Notebook: nanobody variants against a DUF7674 domain-containing protein

The surface under study is a mostly helical face of the target, a DUF7674 domain-containing protein from Bacteroidota. Greasy side chains (F44, F48, L55, V89) sit there among acidic ones (E33, E47, D51, E93, E99), with a loop running through K40 and M41 at one edge. The binder is a nanobody. Every structure here is modelled, and every gain, loss or neutral effect is a computed estimate, not a measurement.

Target sequence: MENNNWTNLNNNKIKPKEFFSELTIEFPDLKTEIENQDYKMVHFRMEFFSDYNILQIKTKNITELKRCFDFQETRIEKLNSDLINALNVSYCESLLLGECAKEMTEIIKLMPPKLKKIYVEYEEYYNGLRKS

Starting binder sequence: QVQLQESGGGLVQAGGSLRLSCAASGSLLSFRSFGWYRQAPGKEREQVAGILGSGYTEYADSVKGRFTISRDNDTVYLQMNSLKPEDTAVYYCAAKVIDEESLRVGVYYWGQGTQVTVSS

Predicted starting complex, target first:
């Protein structure tokens, strides 16, 4: 049974199933791996996209990396709460703490403005958690 | 080389509890994430729980509220409470590791599985 009030409040938001459907159309090499994950495991599905970004950083494929950043940038204002959480806790964290952490001081200069703001805010949040 | 070893499976009555363990070994600097999967006879393997590097956890709807994934260094646990016959399956742990020297990113390694049988 559909809750009409909640549906109206979220009509303009992209939900995880739609987000990953669009992602796998734009980045078809990810389709099999993402579709093998339960669609409600949003953070694990997002991790495959962050891995793809990391690969572009490692291989210095700046054109493809910018395409990845643009995919996120154009959707940030439309993400529902699950996707916003995954953007922070899975995507931004993977960049901050993953294999390319050392490169991020330069890579952040390539990020579009909305994505950059989210990344910087997550970095500040994460560093505040460590407090030592 | 990464090796994953599950333990803690067995036979339990419905309503009971089991704690699965997955010991990860190898010359790894860090693990990105861990997951628990299960496969019942004649069914597709399904993801039941995951834990990210940050400690964030996710669960399939079928186990949410009953199962808890946790991590202590290179050991990952799955606490399974209020077990049902439907939870009968071989349970596998999987780990995504970081390998800075490889062009491959986020390679999943799998354990050999541990049997969980829940009787009526």
């Amino acid at each position: 049974m559909e809750n009409n009030n909640w549906t109206n409040l979220n009509n303009n938001k992209i939900k995880p199933k739609e987000f990953f459907s669009e992602l796998t159309i734009e980045f078809p090499d990810l389709k099999t791996e993402i579709e093998n994950q339960d669609y409600k495991m949003v953070h694990f599905r997002m991790e495959f996209f962050s891995d793809y970004n990391i690969l572009q950083i490692k291989t210095k494929n700046i054109t493809e990396l910018k395409r990845c950043f643009d995919f996120q940038e154009t959707r940030i204002e439309k993400l529902n709460s699950d996707l916003i959480n995954a953007l922070n806790v899975s995507y931004c964290e993977s960049l901050l703490l993953g294999e390319c952490a050392k490169e991020m001081t330069e890579i952040i200069k390539l990020m579009p403005p909305k994505l950059k703001k989210i990344y910087v805010e997550y970095e500040e949040y994460y560093n505040g958690l460590r407090k030592s | 080389q990464v090796q994953l070893q599950e333990s803690g499976g067995g036979l339990v009555q419905a309503g009971g509890s089991l704690r699965l363990s997955c010991a990860a070994s190898g010359s790894l600097l860090s693990f990105r994430s861990f997951g628990w999967y299960r496969q019942a006879p004649g069914k597709e393997r399904e993801q039941v729980a995951g834990i990210l590097g940050s400690g964030y956890t996710e669960y399939a709807d079928s186990v949410k509220g009953r199962f808890t994934i946790s991590r202590d260094n290179d050991t990952v646990y799955l606490q399974m409470n209020s077990l049902k016959p439907e939870d009968t399956a071989v349970y596998y742990c999987a780990a995504k590791v970081i390998d800075e020297e490889s062009l491959r990113v986020g390679v999943y390694y799998w354990g050999q599985g541990t049997q969980v049988t829940v009787s009526s």

In the starting model, binder R32 (CDR1) forms salt bridges with target D51 and E99, and S33 beside it hydrogen-bonds to E47. In CDR2, L52 lies against H43, F44, E47 and S90, while the side chain of E58 hydrogen-bonds to the backbone of V42, H43 and F44. In CDR3, V105 rests on D51 and L55, and Y108 on F48. Each variant below is compared with the incumbent, the best design so far.

1. The variant combines R to K at position 32 (CDR1) with D to Q at position 99 (CDR3). On this prediction, the pair would make binding weaker, and the incumbent stays. R32 bridges target D51 and E99, whereas D99 has no steady partner. The model does not place the variant reliably, so its new contacts cannot be read. Lysine keeps the positive charge but not arginine's broad, flat head group, and may serve two acids less well. The share due to position 99 is unknown.

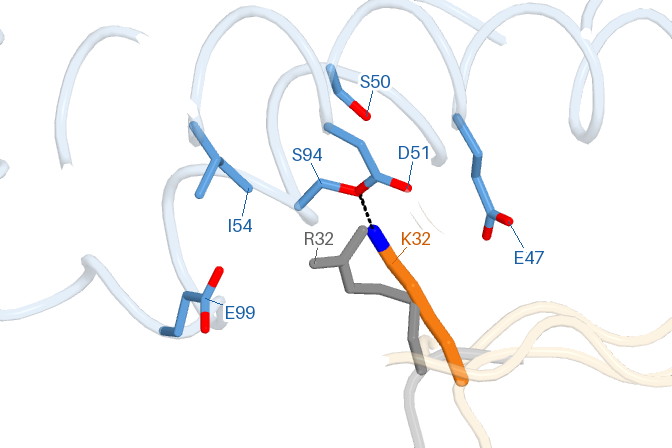
Close-up of R to K at position 32, with the old side chain in gray, the new one in orange and target residues, including D51 and E99, in blue. Here and below, any dashes link polar atoms that lie close in one sampled model; the text counts only contacts that most of the models share.

2. The variant combines R to F at position 32 (CDR1) with L to Y at position 52 (CDR2). After these replacements, the binder is expected to bind far more loosely, and the incumbent stays. The incumbent has R32 paired with target D51 and E99, and L52 against H43, F44, E47 and S90. No dependable pose comes back for the variant. Phenylalanine has no charge to offer the two acids, a plausible part of the loss, though the bulkier, more polar tyrosine at 52 may share the blame.

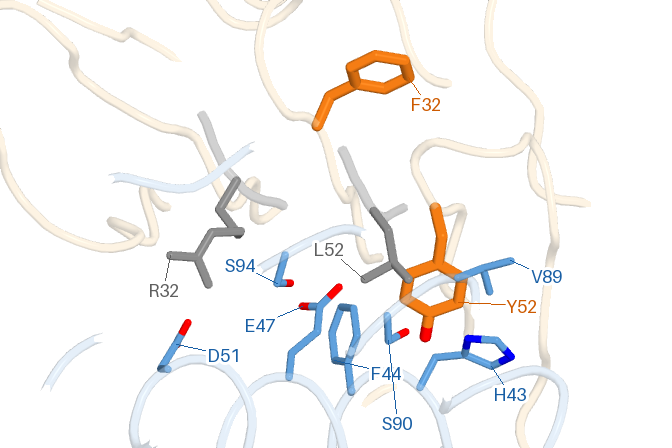
Close-up of R to F at position 32 and L to Y at position 52, with target H43, F44, E47 and D51 among the residues drawn.

3. The variant combines S to N at position 54 (CDR2) with L to T at position 103 and Y to R at position 108 (both CDR3). The triple mutation is predicted to boost affinity for the target, and all three replacements are carried forward. R108 still lies against target F48, as Y108 did. N54 makes only light contact with V89 and E93, and T103 with L55 and K58. Elsewhere Q47 gains F44, E58 gains V42 and A60 gains D38, while Y37 and Y56 lose hydrogen bonds and L52 loses S90. This mixed tally does not explain the gain. Arginine's positive charge may suit an acidic neighborhood, but no salt bridge appears in the model.

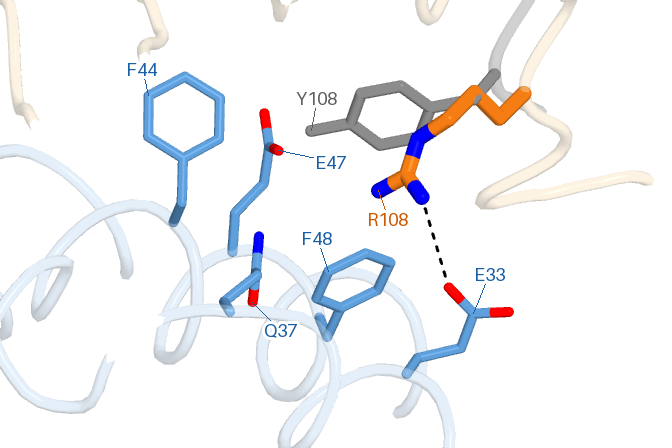
Close-up of Y to R at position 108, with target E33, E47 and F48 among the residues drawn.

4. The variant combines G to M at position 50 and L to K at position 52 (both CDR2) with V to F at position 105 (CDR3). On this prediction, the three together would make binding far weaker, and the incumbent stays. In the incumbent, G50 only grazes target M41 and F44, L52 covers H43 and F44, and V105 sits on D51, I54 and L55. The variant's pose is too uncertain to compare. Two replacements add bulk and the third puts a charge where a greasy side chain met F44; any of these could hurt, and the trial does not separate them.

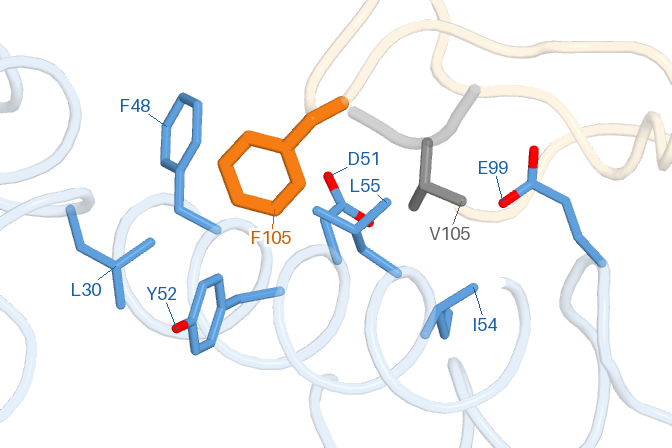
Close-up of V to F at position 105, with target D51, I54 and L55 among the residues drawn.

5. The variant combines E to Y at position 58 (CDR2) with E to G at position 100 (CDR3). After these replacements, the binder is expected to bind far more loosely, and the incumbent stays. E58 is a hub: its side chain hydrogen-bonds to the backbone of target V42, H43 and F44 and to the H43 side chain, and also touches M41. E100 contributes a hydrogen bond from its own backbone to target K58. The variant yields no trustworthy pose. Tyrosine is larger and lacks glutamate's negative charge, so it probably cannot stand in for that hub, although the change at 100 may add to the harm.

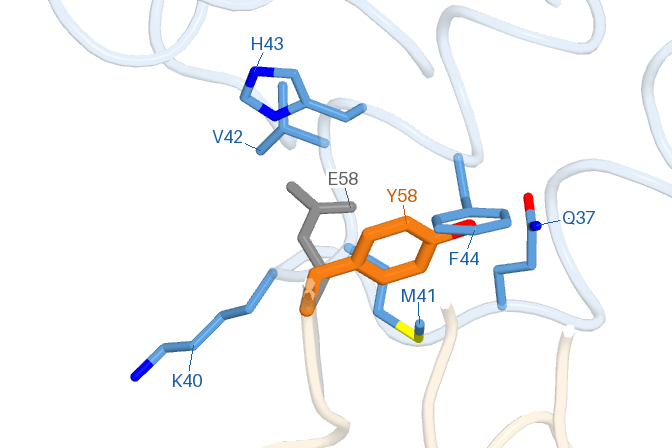
Close-up of E to Y at position 58, the variant laid onto the earlier design's pose, with target V42, H43 and F44 among the residues drawn.

6. The variant combines Y to I at position 56 (CDR2) with V to L at position 105 (CDR3). The double mutation is predicted to boost affinity for the target, and both replacements are carried forward. Y56 touched only target H43; I56 reaches H43 and V89. V105 lay on D51, I54 and L55; L105 lies on F48, D51 and Y52. N54 now hydrogen-bonds to the backbone of V89, and the backbone of D99 to K58 and E99. In exchange, R32 loses its salt bridge with E99, and E58 its bond to the H43 side chain. Greasy side chains of moderate size seem to suit both spots, though the pair is tested only together.

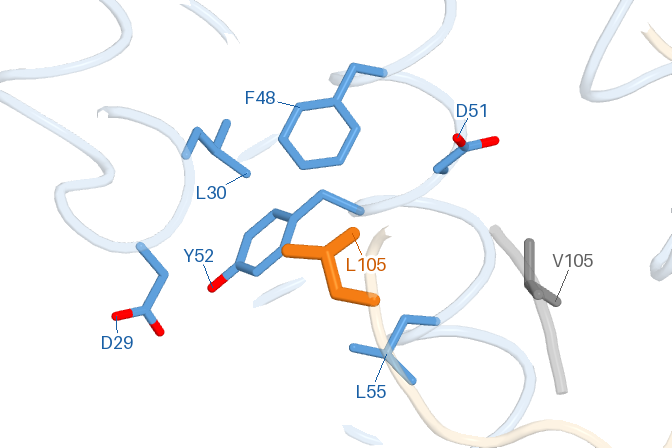
Close-up of V to L at position 105, the old binder laid onto the new pose, with target F48, D51 and Y52 among the residues drawn.

7. The variant combines S to Y at position 33 (CDR1) with T to I at position 57 (CDR2). On this prediction, the pair would make binding stronger, and both replacements are carried forward. S33 touched target F44 and hydrogen-bonded to E47. Y33 spreads over F44, E47 and F48 and hydrogen-bonds to D51. Position 57 has no steady target contact before or after. R32 gains a salt bridge with E47 but loses a hydrogen bond to S94, and L52 and E58 each give up a contact. The larger aromatic ring at 33, now covering two phenylalanines, is the likeliest source of the gain.

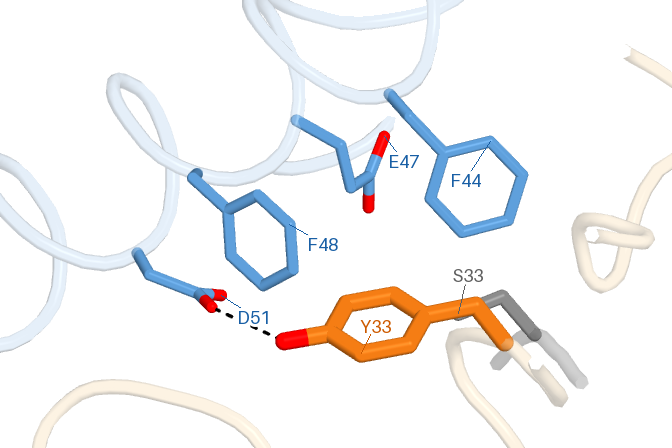
Close-up of S to Y at position 33, with target F44, E47, F48 and D51.

8. The variant combines I to Y at position 56 (CDR2) with T to Y at position 103 (CDR3). After these replacements, the binder is expected to bind far more loosely, and the incumbent stays. Y56 keeps target H43 but loses V89. Y103 gives up T59 for a faint touch on L97 and R130, while L52 regains H43. Tyrosine's bulk may fit poorly at one or both positions, but these modest shifts do not account for so large a predicted drop.

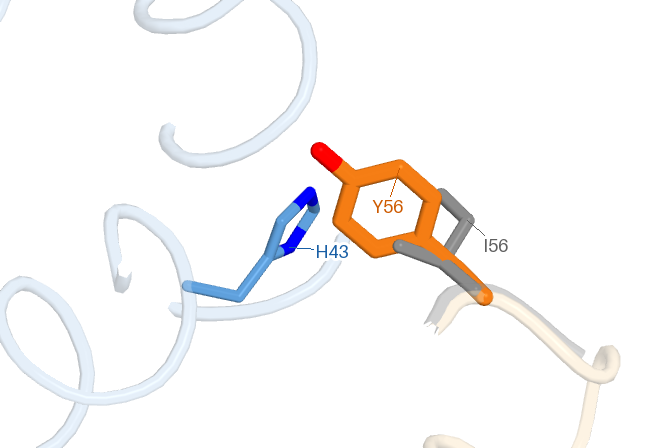
Close-up of I to Y at position 56, the old binder laid onto the new pose, with target H43.

9. The variant combines E to Y at position 58 (CDR2) with D to N at position 99 (CDR3). The double mutation is predicted to compromise affinity for the target severely, and the incumbent stays. E58 holds the backbone of target V42, H43 and F44 through its side chain, while D99 only brushes E99. The variant's contacts cannot be resolved with confidence. As before, tyrosine lacks the negative charge of glutamate, and this time position 100 is untouched, which makes 58 a stronger suspect.

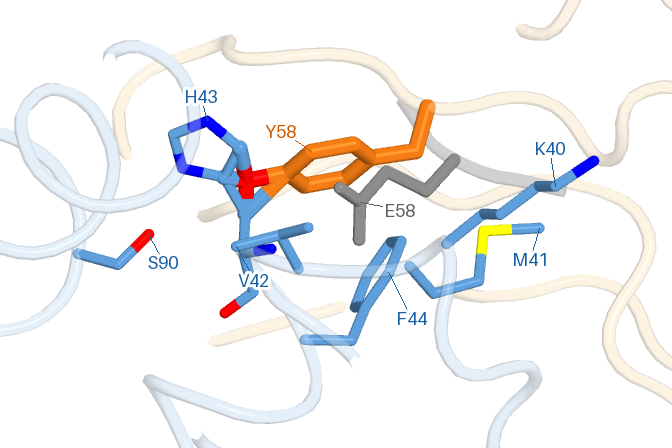
Close-up of E to Y at position 58, with target M41, V42, H43 and F44 among the residues drawn.

10. The variant combines E to K at position 58 (CDR2) with E to D at position 100 (CDR3). On this prediction, the pair would make binding far weaker, and the incumbent stays. Besides the E58 hub, the incumbent has E100 bonded through its backbone to target K58 and salt-bridged to K102. The model offers no firm pose for the variant. Lysine reverses the charge at 58, so it probably cannot take over glutamate's hydrogen bonds to the target backbone. Aspartate at 100 keeps the charge but is shorter, and its effect is not isolated.

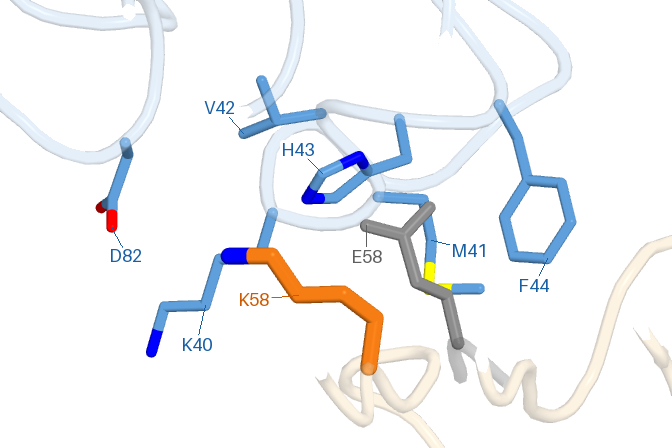
Close-up of E to K at position 58, with target K40, V42, H43 and F44 among the residues drawn.

11. The variant combines G to I at position 50 (CDR2) with I to N at position 98 (CDR3). After these replacements, the binder is expected to bind far more loosely, and the incumbent stays. I50 actually makes fuller contact with target M41 and F44 than glycine did, and N98 touches G98 and E99. However, Q47 loses its backbone pairing with N36, and L52 loses F44. The added bulk at 50 may disturb these neighbors, though the polar replacement at 98 could also contribute.

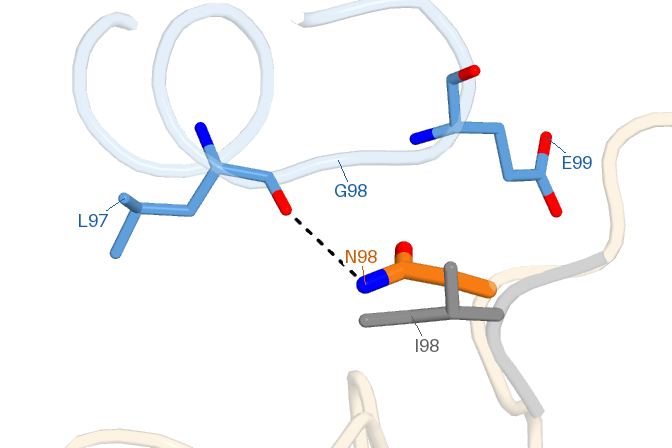
Close-up of I to N at position 98, with target L97, G98 and E99.

12. The variant combines I to R at position 51 with E to W at position 58 (both CDR2). The double mutation is predicted to compromise affinity for the target severely, and the incumbent stays. I51 only skims target F44, while E58 carries its usual hydrogen bonds to the backbone of V42, H43 and F44. The variant has no pose firm enough to interpret. Tryptophan is bulky and uncharged, so it likely cannot replace glutamate here; arginine at 51 may do damage of its own.

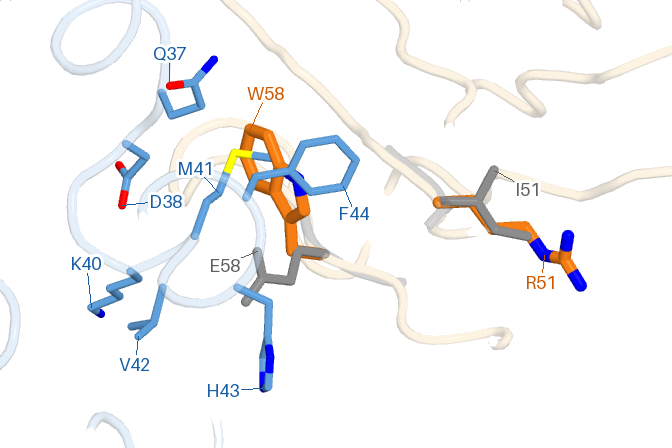
Close-up of I to R at position 51 and E to W at position 58, the variant laid onto the earlier design's pose, with target M41, H43 and F44 among the residues drawn.

13. The variant combines Y to R at position 33 (CDR1) with G to A at position 106 (CDR3). On this prediction, the pair would make binding weaker, and the incumbent stays. R33 gains salt bridges with target E47 and E93 and hydrogen bonds to S90 and the backbone of V89. It gives up F48 and the bond to D51; N54 also loses its bond to E93, and L105 loses D51. A106 gains a backbone pairing with L97. Losing the aromatic ring over F48 may cost more than the new charge pairs return, but the contacts alone do not settle it.

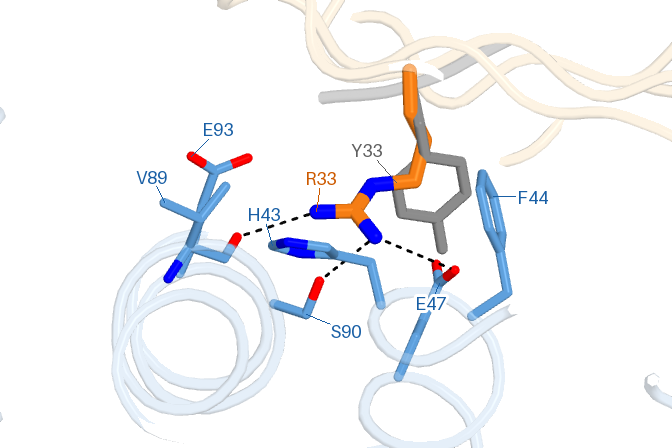
Close-up of Y to R at position 33, the old binder laid onto the new pose, with target F44, E47, S90 and E93 among the residues drawn.

14. The variant combines L to R at position 52 with N to F at position 54 (both CDR2). After these replacements, the binder is expected to bind more loosely, and the incumbent stays. R52 keeps target F44 and gains salt bridges with E47 and E93, plus hydrogen bonds to S94 and the backbone of V89. F54, by contrast, holds nothing steadily, where N54 had bonded to E93 and the backbone of V89. Phenylalanine's side chain cannot form those hydrogen bonds, a likely part of the loss, though the trial does not separate the two positions.

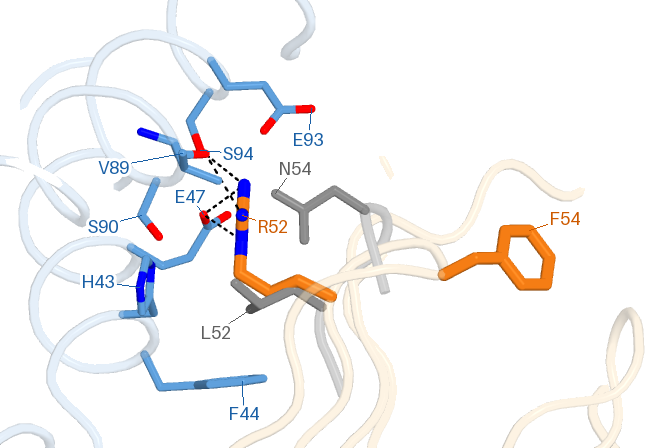
Close-up of L to R at position 52 and N to F at position 54, with target E47, V89 and E93 among the residues drawn.

15. The variant combines E to D at position 58 (CDR2) with L to I at position 105 (CDR3). The double mutation is predicted to spare affinity for the target, and the incumbent stays. D58 keeps the hydrogen bonds to the backbone of target V42, H43 and F44 and adds one to the H43 side chain. I105 keeps D51, Y52 and L55. T103 loses T59. Both replacements preserve the character of the side chain, acidic at 58 and greasy at 105, which fits the neutral result.

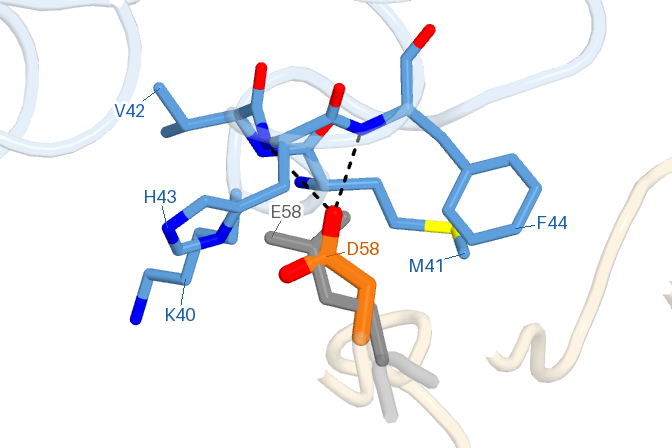
Close-up of E to D at position 58, with target K40, M41, V42, H43 and F44.

The best design is therefore the variant from paragraph 7. It carries Y33, N54, I56, I57, T103, L105 and R108, and is predicted to bind far more strongly than the starting binder.

Final binder sequence: QVQLQESGGGLVQAGGSLRLSCAASGSLLSFRYFGWYRQAPGKEREQVAGILGNGIIEYADSVKGRFTISRDNDTVYLQMNSLKPEDTAVYYCAAKVIDEESTRLGVRYWGQGTQVTVSS

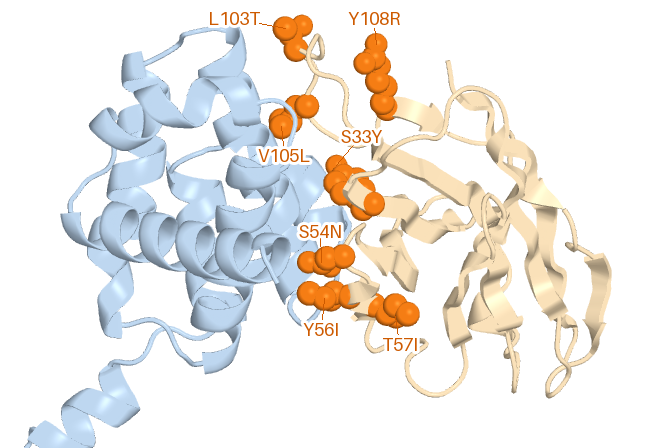
The whole final complex, target in pale blue and binder in pale orange, with side chains that differ from the start as orange spheres.

What this target wants from a binder, as far as the predictions favor anything, starts with an acid at 58. Glutamate and aspartate both hold the backbone of target V42 to F44, while tyrosine, lysine and tryptophan all accompany large predicted losses, always alongside a second replacement. At 33, a tyrosine over F44 and F48 looks better than serine or arginine. At 32, arginine facing E47, D51 and E99 is favored over lysine or phenylalanine, though neither was tried alone. Position 52 appears to prefer leucine to tyrosine, lysine or arginine, with the same caveat, and 105 accepts leucine or isoleucine, with phenylalanine suspect. Isoleucine at 56 and asparagine at 54 look favorable, but each was tested only in company. Bulk at 50 is best avoided, since methionine and isoleucine both coincide with large predicted losses. New salt bridges are no guarantee either: the arginines at 33 and 52 gained them, yet both variants are predicted to bind less tightly.